The site addressed here, on the FAD:protein FMN transferase of a Verrucomicrobiota bacterium, posed a mixed chemical problem. Aromatic and aliphatic side chains lay among glycine-rich loops and scattered charges, so the 80-residue minibinder had to cover a greasy surface while accommodating the polar groups around it. All structures and binding outcomes described here were computed, and none was measured.

Target sequence: MKTVSLARNAMATRFEMVLHGEGELGLRAAGEEALDEITALAAQLSFYGVDSEISRTNTGAALGPVPVEPGLFRLLQEAKCVHELSGGAFDITVAPLMRCWGFADGKHHVPSPKELAEARECVGMDLVHLDAENFTVQFERPGVRIDLGAIGKGFALQIAGEILREAGI

Starting binder sequence: MKEKHFIIQLKDGSFLLVIATEENLEKLKEKLGEENIEIVAETSEREALKFKIHAAAYGAEIEPTSIDGIYMDEIRPKEV

Modelled complex:
Amino acid sequence: MKTVSLARNAMATRFEMVLHGEGELGLRAAGEEALDEITALAAQLSFYGVDSEISRTNTGAALGPVPVEPGLFRLLQEAKCVHELSGGAFDITVAPLMRCWGFADGKHHVPSPKELAEARECVGMDLVHLDAENFTVQFERPGVRIDLGAIGKGFALQIAGEILREAGI
Amino acid sequence: MKEKHFIIQLKDGSFLLVIATEENLEKLKEKLGEENIEIVAETSEREALKFKIHAAAYGAEIEPTSIDGIYMDEIRPKEV
Repeated sequence: MKTVSLARNAMATRFEMVLHGEGELGLRAAGEEALDEITALAAQLSFYGVDSEISRTNTGAALGPVPVEPGLFRLLQEAKCVHELSGGAFDITVAPLMRCWGFADGKHHVPSPKELAEARECVGMDLVHLDAENFTVQFERPGVRIDLGAIGKGFALQIAGEILREAGI
Repeated sequence: MKEKHFIIQLKDGSFLLVIATEENLEKLKEKLGEENIEIVAETSEREALKFKIHAAAYGAEIEPTSIDGIYMDEIRPKEV
């Protein structure tokens, strides 16, 4: 049994993790991959003022492809990569579901089973189509929203943990 | 006695993410008091983790705890 400790500074803070398992090099490689993805996502978020472009995309992407600046497009590609690496736990389309549970306005809301089911129909990165030839974003159906504004250090650490879990650590 | 994942919403607006057998879930509900529970929703491990991660992103406080040996995360949304 080997123990590996990794640390990295990102998002104006220090991320640390301790890994236990067999094969020190394998553990270090998996931890470095997770930290690399967090660092890349954090760097992309810090470089782009995305609020108005995200709002325009959310308004129009269900109606047809919406062109976005290449910087935002690359950020969305990275978010999709992190979604896959996290086994689906990281998901920038989650807002409809979180609104159902009352997180959006800070007032508790008791969703019915029907409300939850309807919200889940609008959540999933498979509902977001990224066209790299044209730098466009399209949603598969109305109600889909992307939201990058809630990403923070605690969130990033939980994503890193899920990436490692999917890798078998 | 297979453990499952549950999201419990309480009347005070907080949530519990619970890993328990059906038997232990029923004991927990008795301890909490049925009048204090709004929803008990069975979920998957992935969806519970998604809920936890994004609750944190919305500013919720998350605290690991236990009641009678049943482990859970208490999630308290940020008040506005």

Each round compared a single binder mutation with the baseline, the best design up to that point. Round 1 tested I7T in the first strand, where isoleucine lay against target W101. The mutant ranked about level with the baseline and was not kept. Threonine still reached W101, suggesting that a smaller β-branched residue sufficed, while contacts elsewhere were both gained and lost.

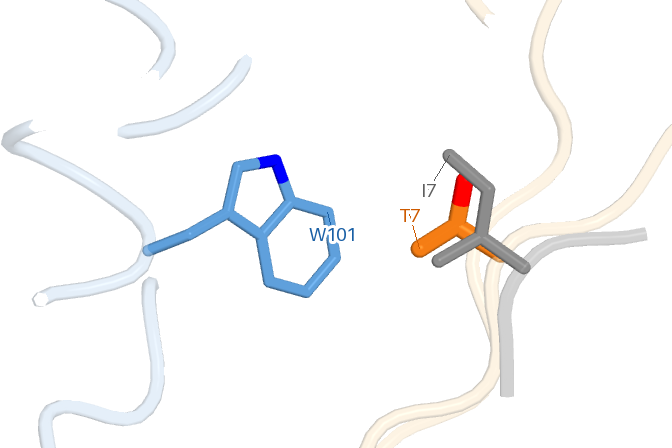
I7T beside target W101, with the old side chain in gray, the new one in orange and the target in blue. The close-ups each come from a single predicted structure, whose polar contacts are dashed; the description keeps to bonds found in a majority of the models.

Round 2 introduced H54K in the second helix. The histidine was hydrogen-bonded to the backbone of target A89 and D91 and also touched V94 and M98. This mutant was predicted to bind far worse, and no reliable complex emerged. A flexible, charged lysine probably could not replace a compact ring that served both polar and nonpolar neighbors.

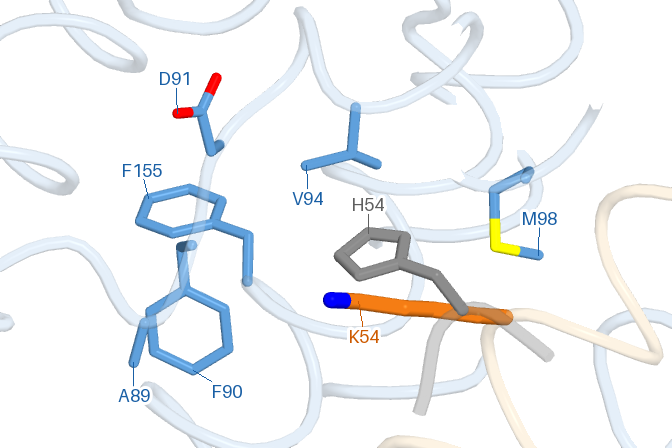
H54K with target A89, D91, V94 and M98.

One turn along that helix, Y58 contacted target M98, F103 and A104, and round 3 made the mutation Y58V. It underperformed severely in silico. The binder could not be placed with confidence, plausibly because valine was too short to span this patch and is also a poorer helix former.

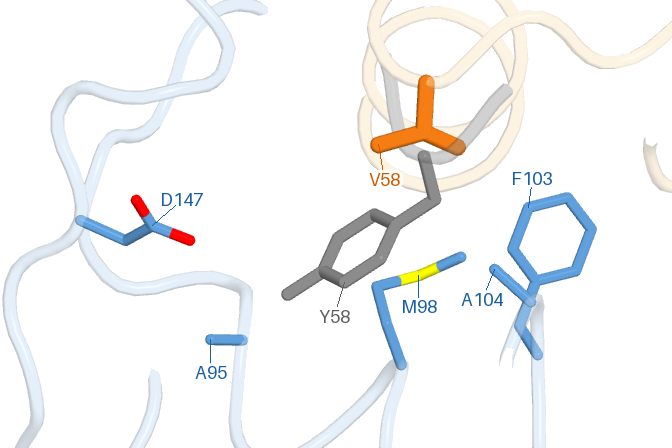
Y58V with target M98, F103 and A104.

In round 4, E47S replaced a second-helix glutamate that only grazed target L97. The change was expected to reduce affinity. Serine made no consistent contact, and binder R46 lost touch with target G88. So marginal an original contact explained little, although the loss of negative charge near target R120 may have mattered.

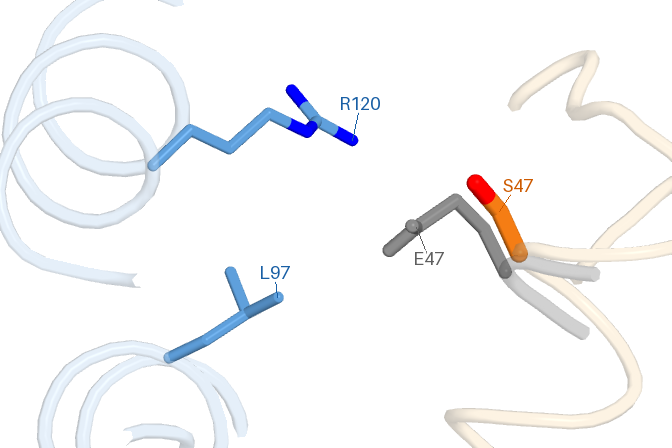
E47S with target L97 and R120.

Round 5 moved to the third strand with E38M, where glutamate rested against target V110. The mutant ranked far worse and had no dependable binding mode. Methionine should suit a valine neighbor, so the V110 contact did not account for the result, which pointed tentatively to a role for the carboxylate.

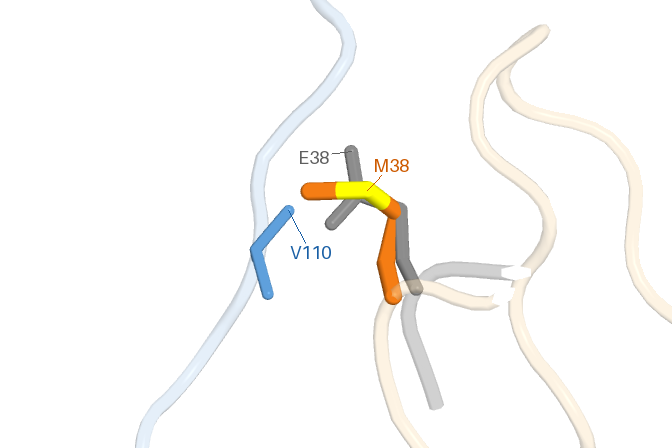
E38M with target V110.

The K50Q mutation of round 6 altered a second-helix lysine that touched target A89 and V94 and formed a salt bridge with D91. It was predicted to bind better and became the baseline. Glutamine kept contact with all three residues and hydrogen-bonded to the backbone of target G88, while binder A41 reached target W101 and binder E47 reached L97 and R120. A neutral amide apparently suited the exposed loop backbone well enough to outweigh the lost ion pair.

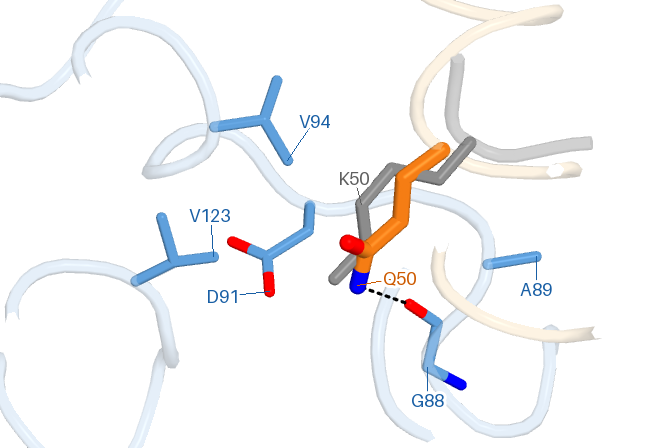
K50Q with target G88, A89, D91 and V94.

Round 7 applied I75F to a fifth-strand residue that by then only brushed target F103. Predicted binding was essentially unchanged, so the K50Q baseline stood. The new ring did meet F103, but binder A55 lost that partner and binder Y58 lost target D147, so gains and losses may have cancelled.

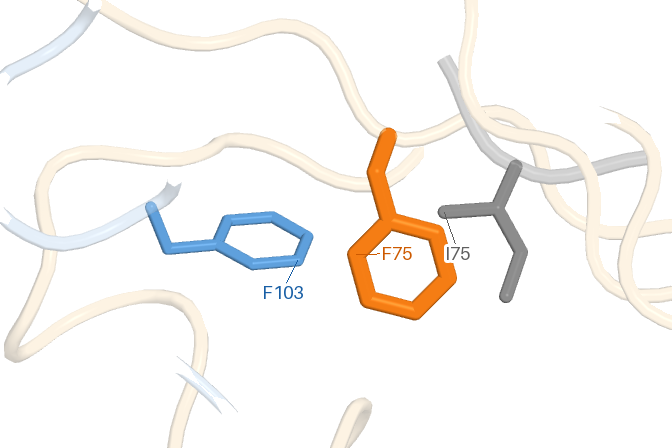
I75F with target F103.

In round 8, A55G removed a second-helix methyl group that touched target F103. The design ranked neither better nor worse and was set aside. Glycine hardly reached the ring, but binder I75 made contact with it, perhaps compensating.

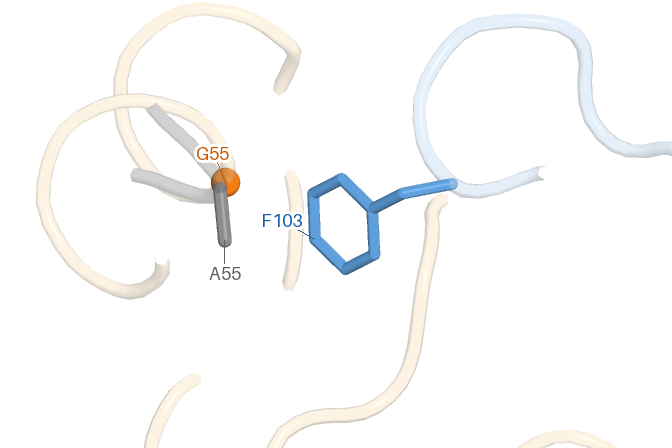
A55G with target F103.

Round 9 tested R46W in the same helix, where arginine lay against target G88. The mutation was predicted to diminish binding sharply. Tryptophan hydrogen-bonded to the G88 backbone and touched target D91 and V94, but the binder shifted, and its Q50 lost the G88 hydrogen bond and its contact with D91. The bulky indole seemed to compete for a site that glutamine already served.

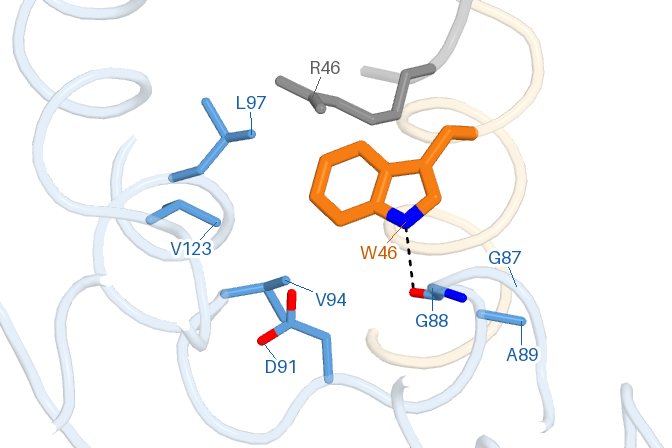
R46W with target G88, D91 and V94.

Third-strand I39, in contact with target W101 and V110, was the subject of round 10 and the mutation I39S. The computed ranking hardly moved, and the baseline was retained. Serine only skimmed both residues, implying that this hydrophobic contact contributed little.

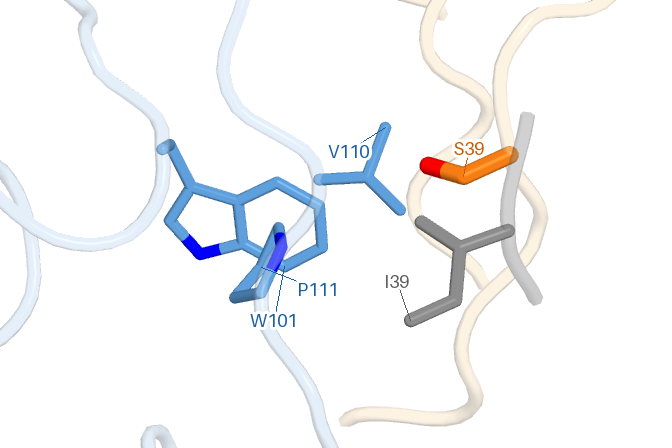
I39S with target W101 and V110.

Round 11 made A41S in the same strand, where alanine adjoined target W101. It performed on a par with the baseline in silico and was not adopted. Serine kept the contact, suggesting room for a hydroxyl but no particular use for one.

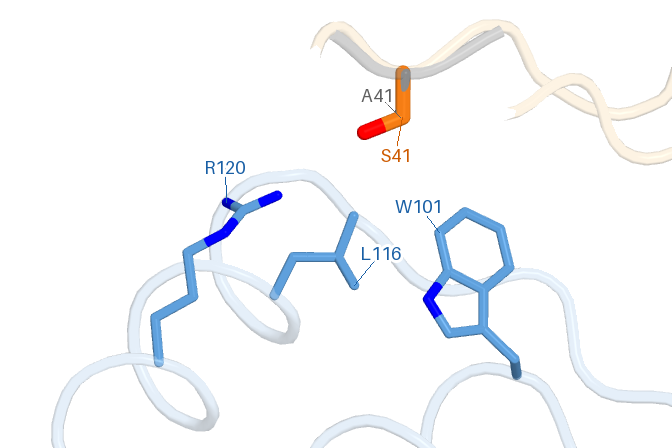
A41S with target W101, L116 and R120.

In round 12, F15M replaced a second-strand ring that touched both target W101 and F103. The mutant was predicted to bind worse. Methionine reached the same residues, but its flexible chain probably matched their flat faces less well than a rigid aromatic ring did.

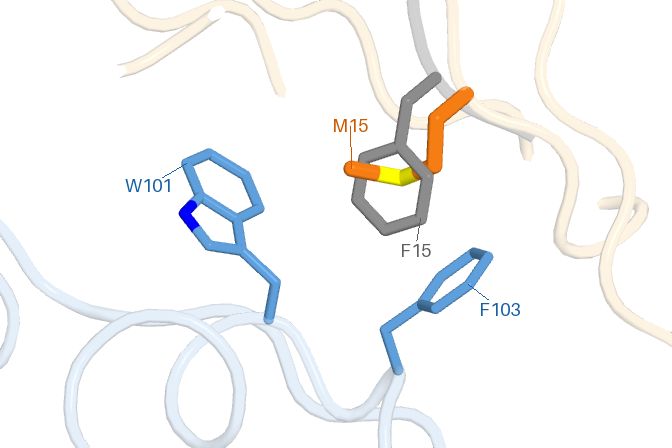
F15M with target W101 and F103.

Round 13 examined I53Q in the second helix, where isoleucine covered target A89 and F90. This design ranked worse than the baseline. Glutamine touched target F90 and A150 but left A89 and gained no hydrogen bond, so a polar amide was likely a poor fit for this nonpolar patch.

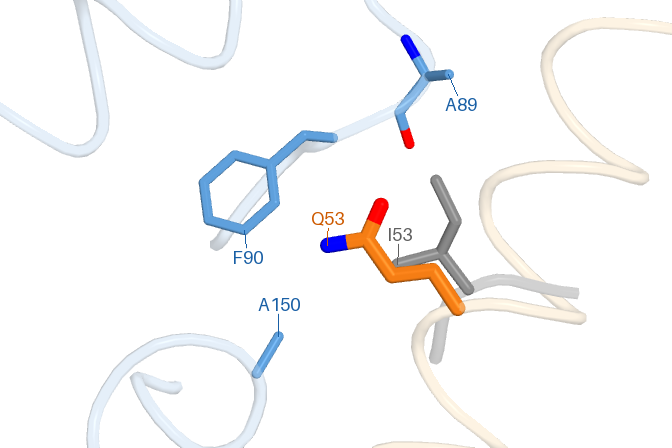
I53Q with target A89, F90 and A150.

With E38V, round 14 returned to the glutamate beside target V110. A large reduction in affinity was predicted, and the complex could not be modelled reliably. Valine favors strands, yet it fared as poorly as methionine had, strengthening the inference that this position needed charge or polarity.

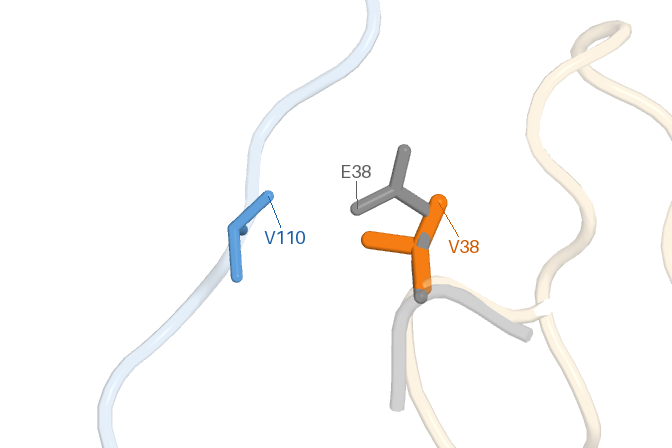
E38V with target V110.

Round 15 introduced Q9F in the first strand, where glutamine touched target W101 and hydrogen-bonded to the backbone of H109. The mutant underperformed in silico. Phenylalanine contacted target W101 and H108 but could not form the hydrogen bond, and binder F15 and I39 both lost W101. The ring probably removed a polar anchor and disturbed its neighbors.

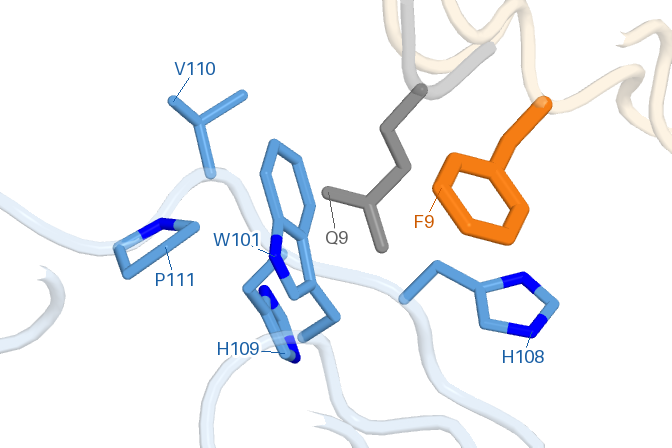
Q9F with target W101, H108 and H109.

In round 16, F15Y added a hydroxyl to the ring adjoining target W101 and F103. The mutation was expected to enhance affinity, and K50Q/F15Y became the baseline. Tyrosine preserved both contacts and hydrogen-bonded to the W101 backbone, while binder E38 gained a hydrogen bond to target H108. Taken with F15M, this suggested that the site favored an aromatic ring, especially one with a polar tip.

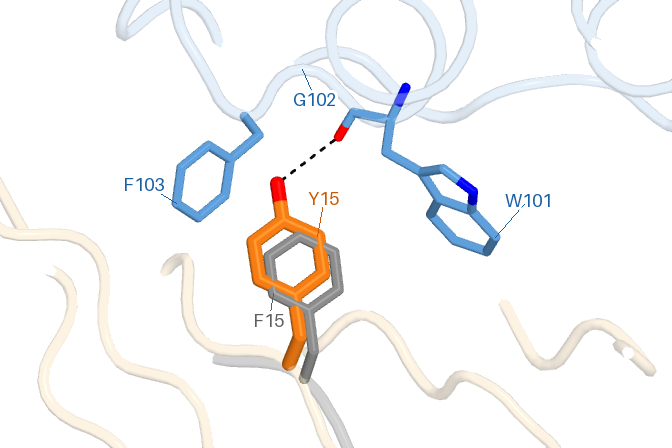
F15Y with target W101, G102 and F103.

Round 17 tested E47H, at a glutamate that in this baseline touched target L97 and formed a salt bridge with R120. The mutant ranked far worse. Histidine stayed beside R120 but lost both the ion pair and the L97 contact. As with E47S, removal of the negative charge was a plausible cause.

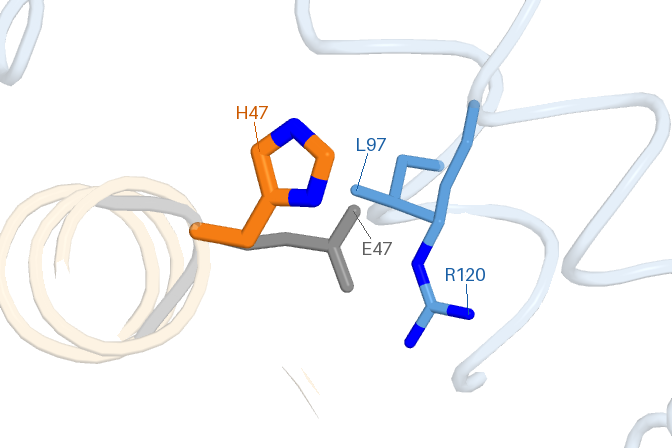
E47H with target L97 and R120.

Round 18 applied I7T, at the isoleucine against target W101, to the K50Q/F15Y baseline. It was predicted to boost binding and was kept. Threonine maintained the W101 contact and nothing changed elsewhere, so the contacts did not explain the gain. Since the same mutation had been neutral in round 1, its value appeared to depend on the surrounding sequence.

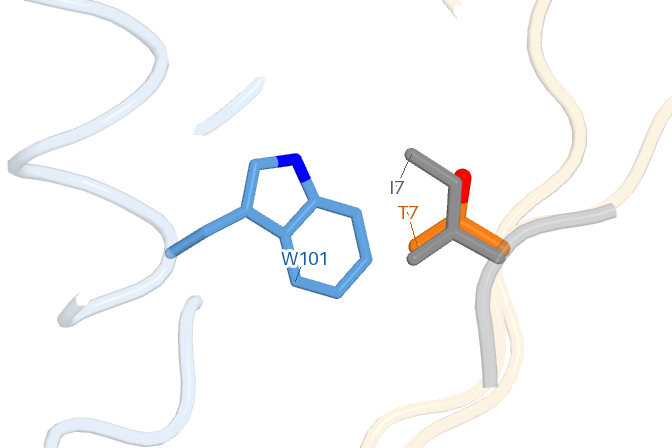
I7T with target W101.

The best design overall was I7T/F15Y/K50Q, which ranked far better than the starting binder and had a confidently predicted interface.

Final binder sequence: MKEKHFTIQLKDGSYLLVIATEENLEKLKEKLGEENIEIVAETSEREALQFKIHAAAYGAEIEPTSIDGIYMDEIRPKEV

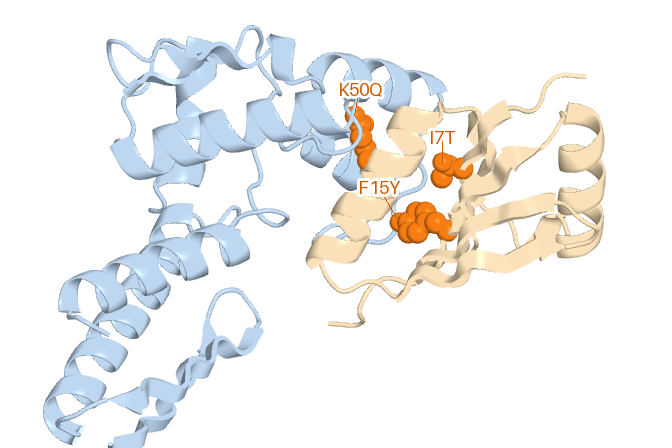
The final complex, with the target in pale blue, the binder in pale orange and the mutated side chains as orange spheres.

Overall, the predictions favored a binder that covered target W101 and F103 while hydrogen-bonding to the nearby backbone. On the binder's strands, that meant tyrosine at position 15, glutamine at 9, glutamate at 38 near target H108 and, in this setting, threonine at 7. On its second helix, the preferred residues were glutamate at 47 opposite target R120, glutamine at 50 for the G88 backbone, a nonpolar side chain at 53 over A89 and F90, histidine at 54 against V94 and M98, and the long aromatic reach of tyrosine at 58. Binder positions 39, 41, 55 and 75 tolerated the mutations tried without benefiting from them.

The predictions disfavored removing the acid at binder position 38 or 47, replacing the ring at 15, 54 or 58, putting a polar amide at 53, and introducing a bulky aromatic at 9 or 46. New hydrogen bonds to the target backbone accompanied better predicted binding when they supplemented existing contacts, but not when they displaced a neighbor's.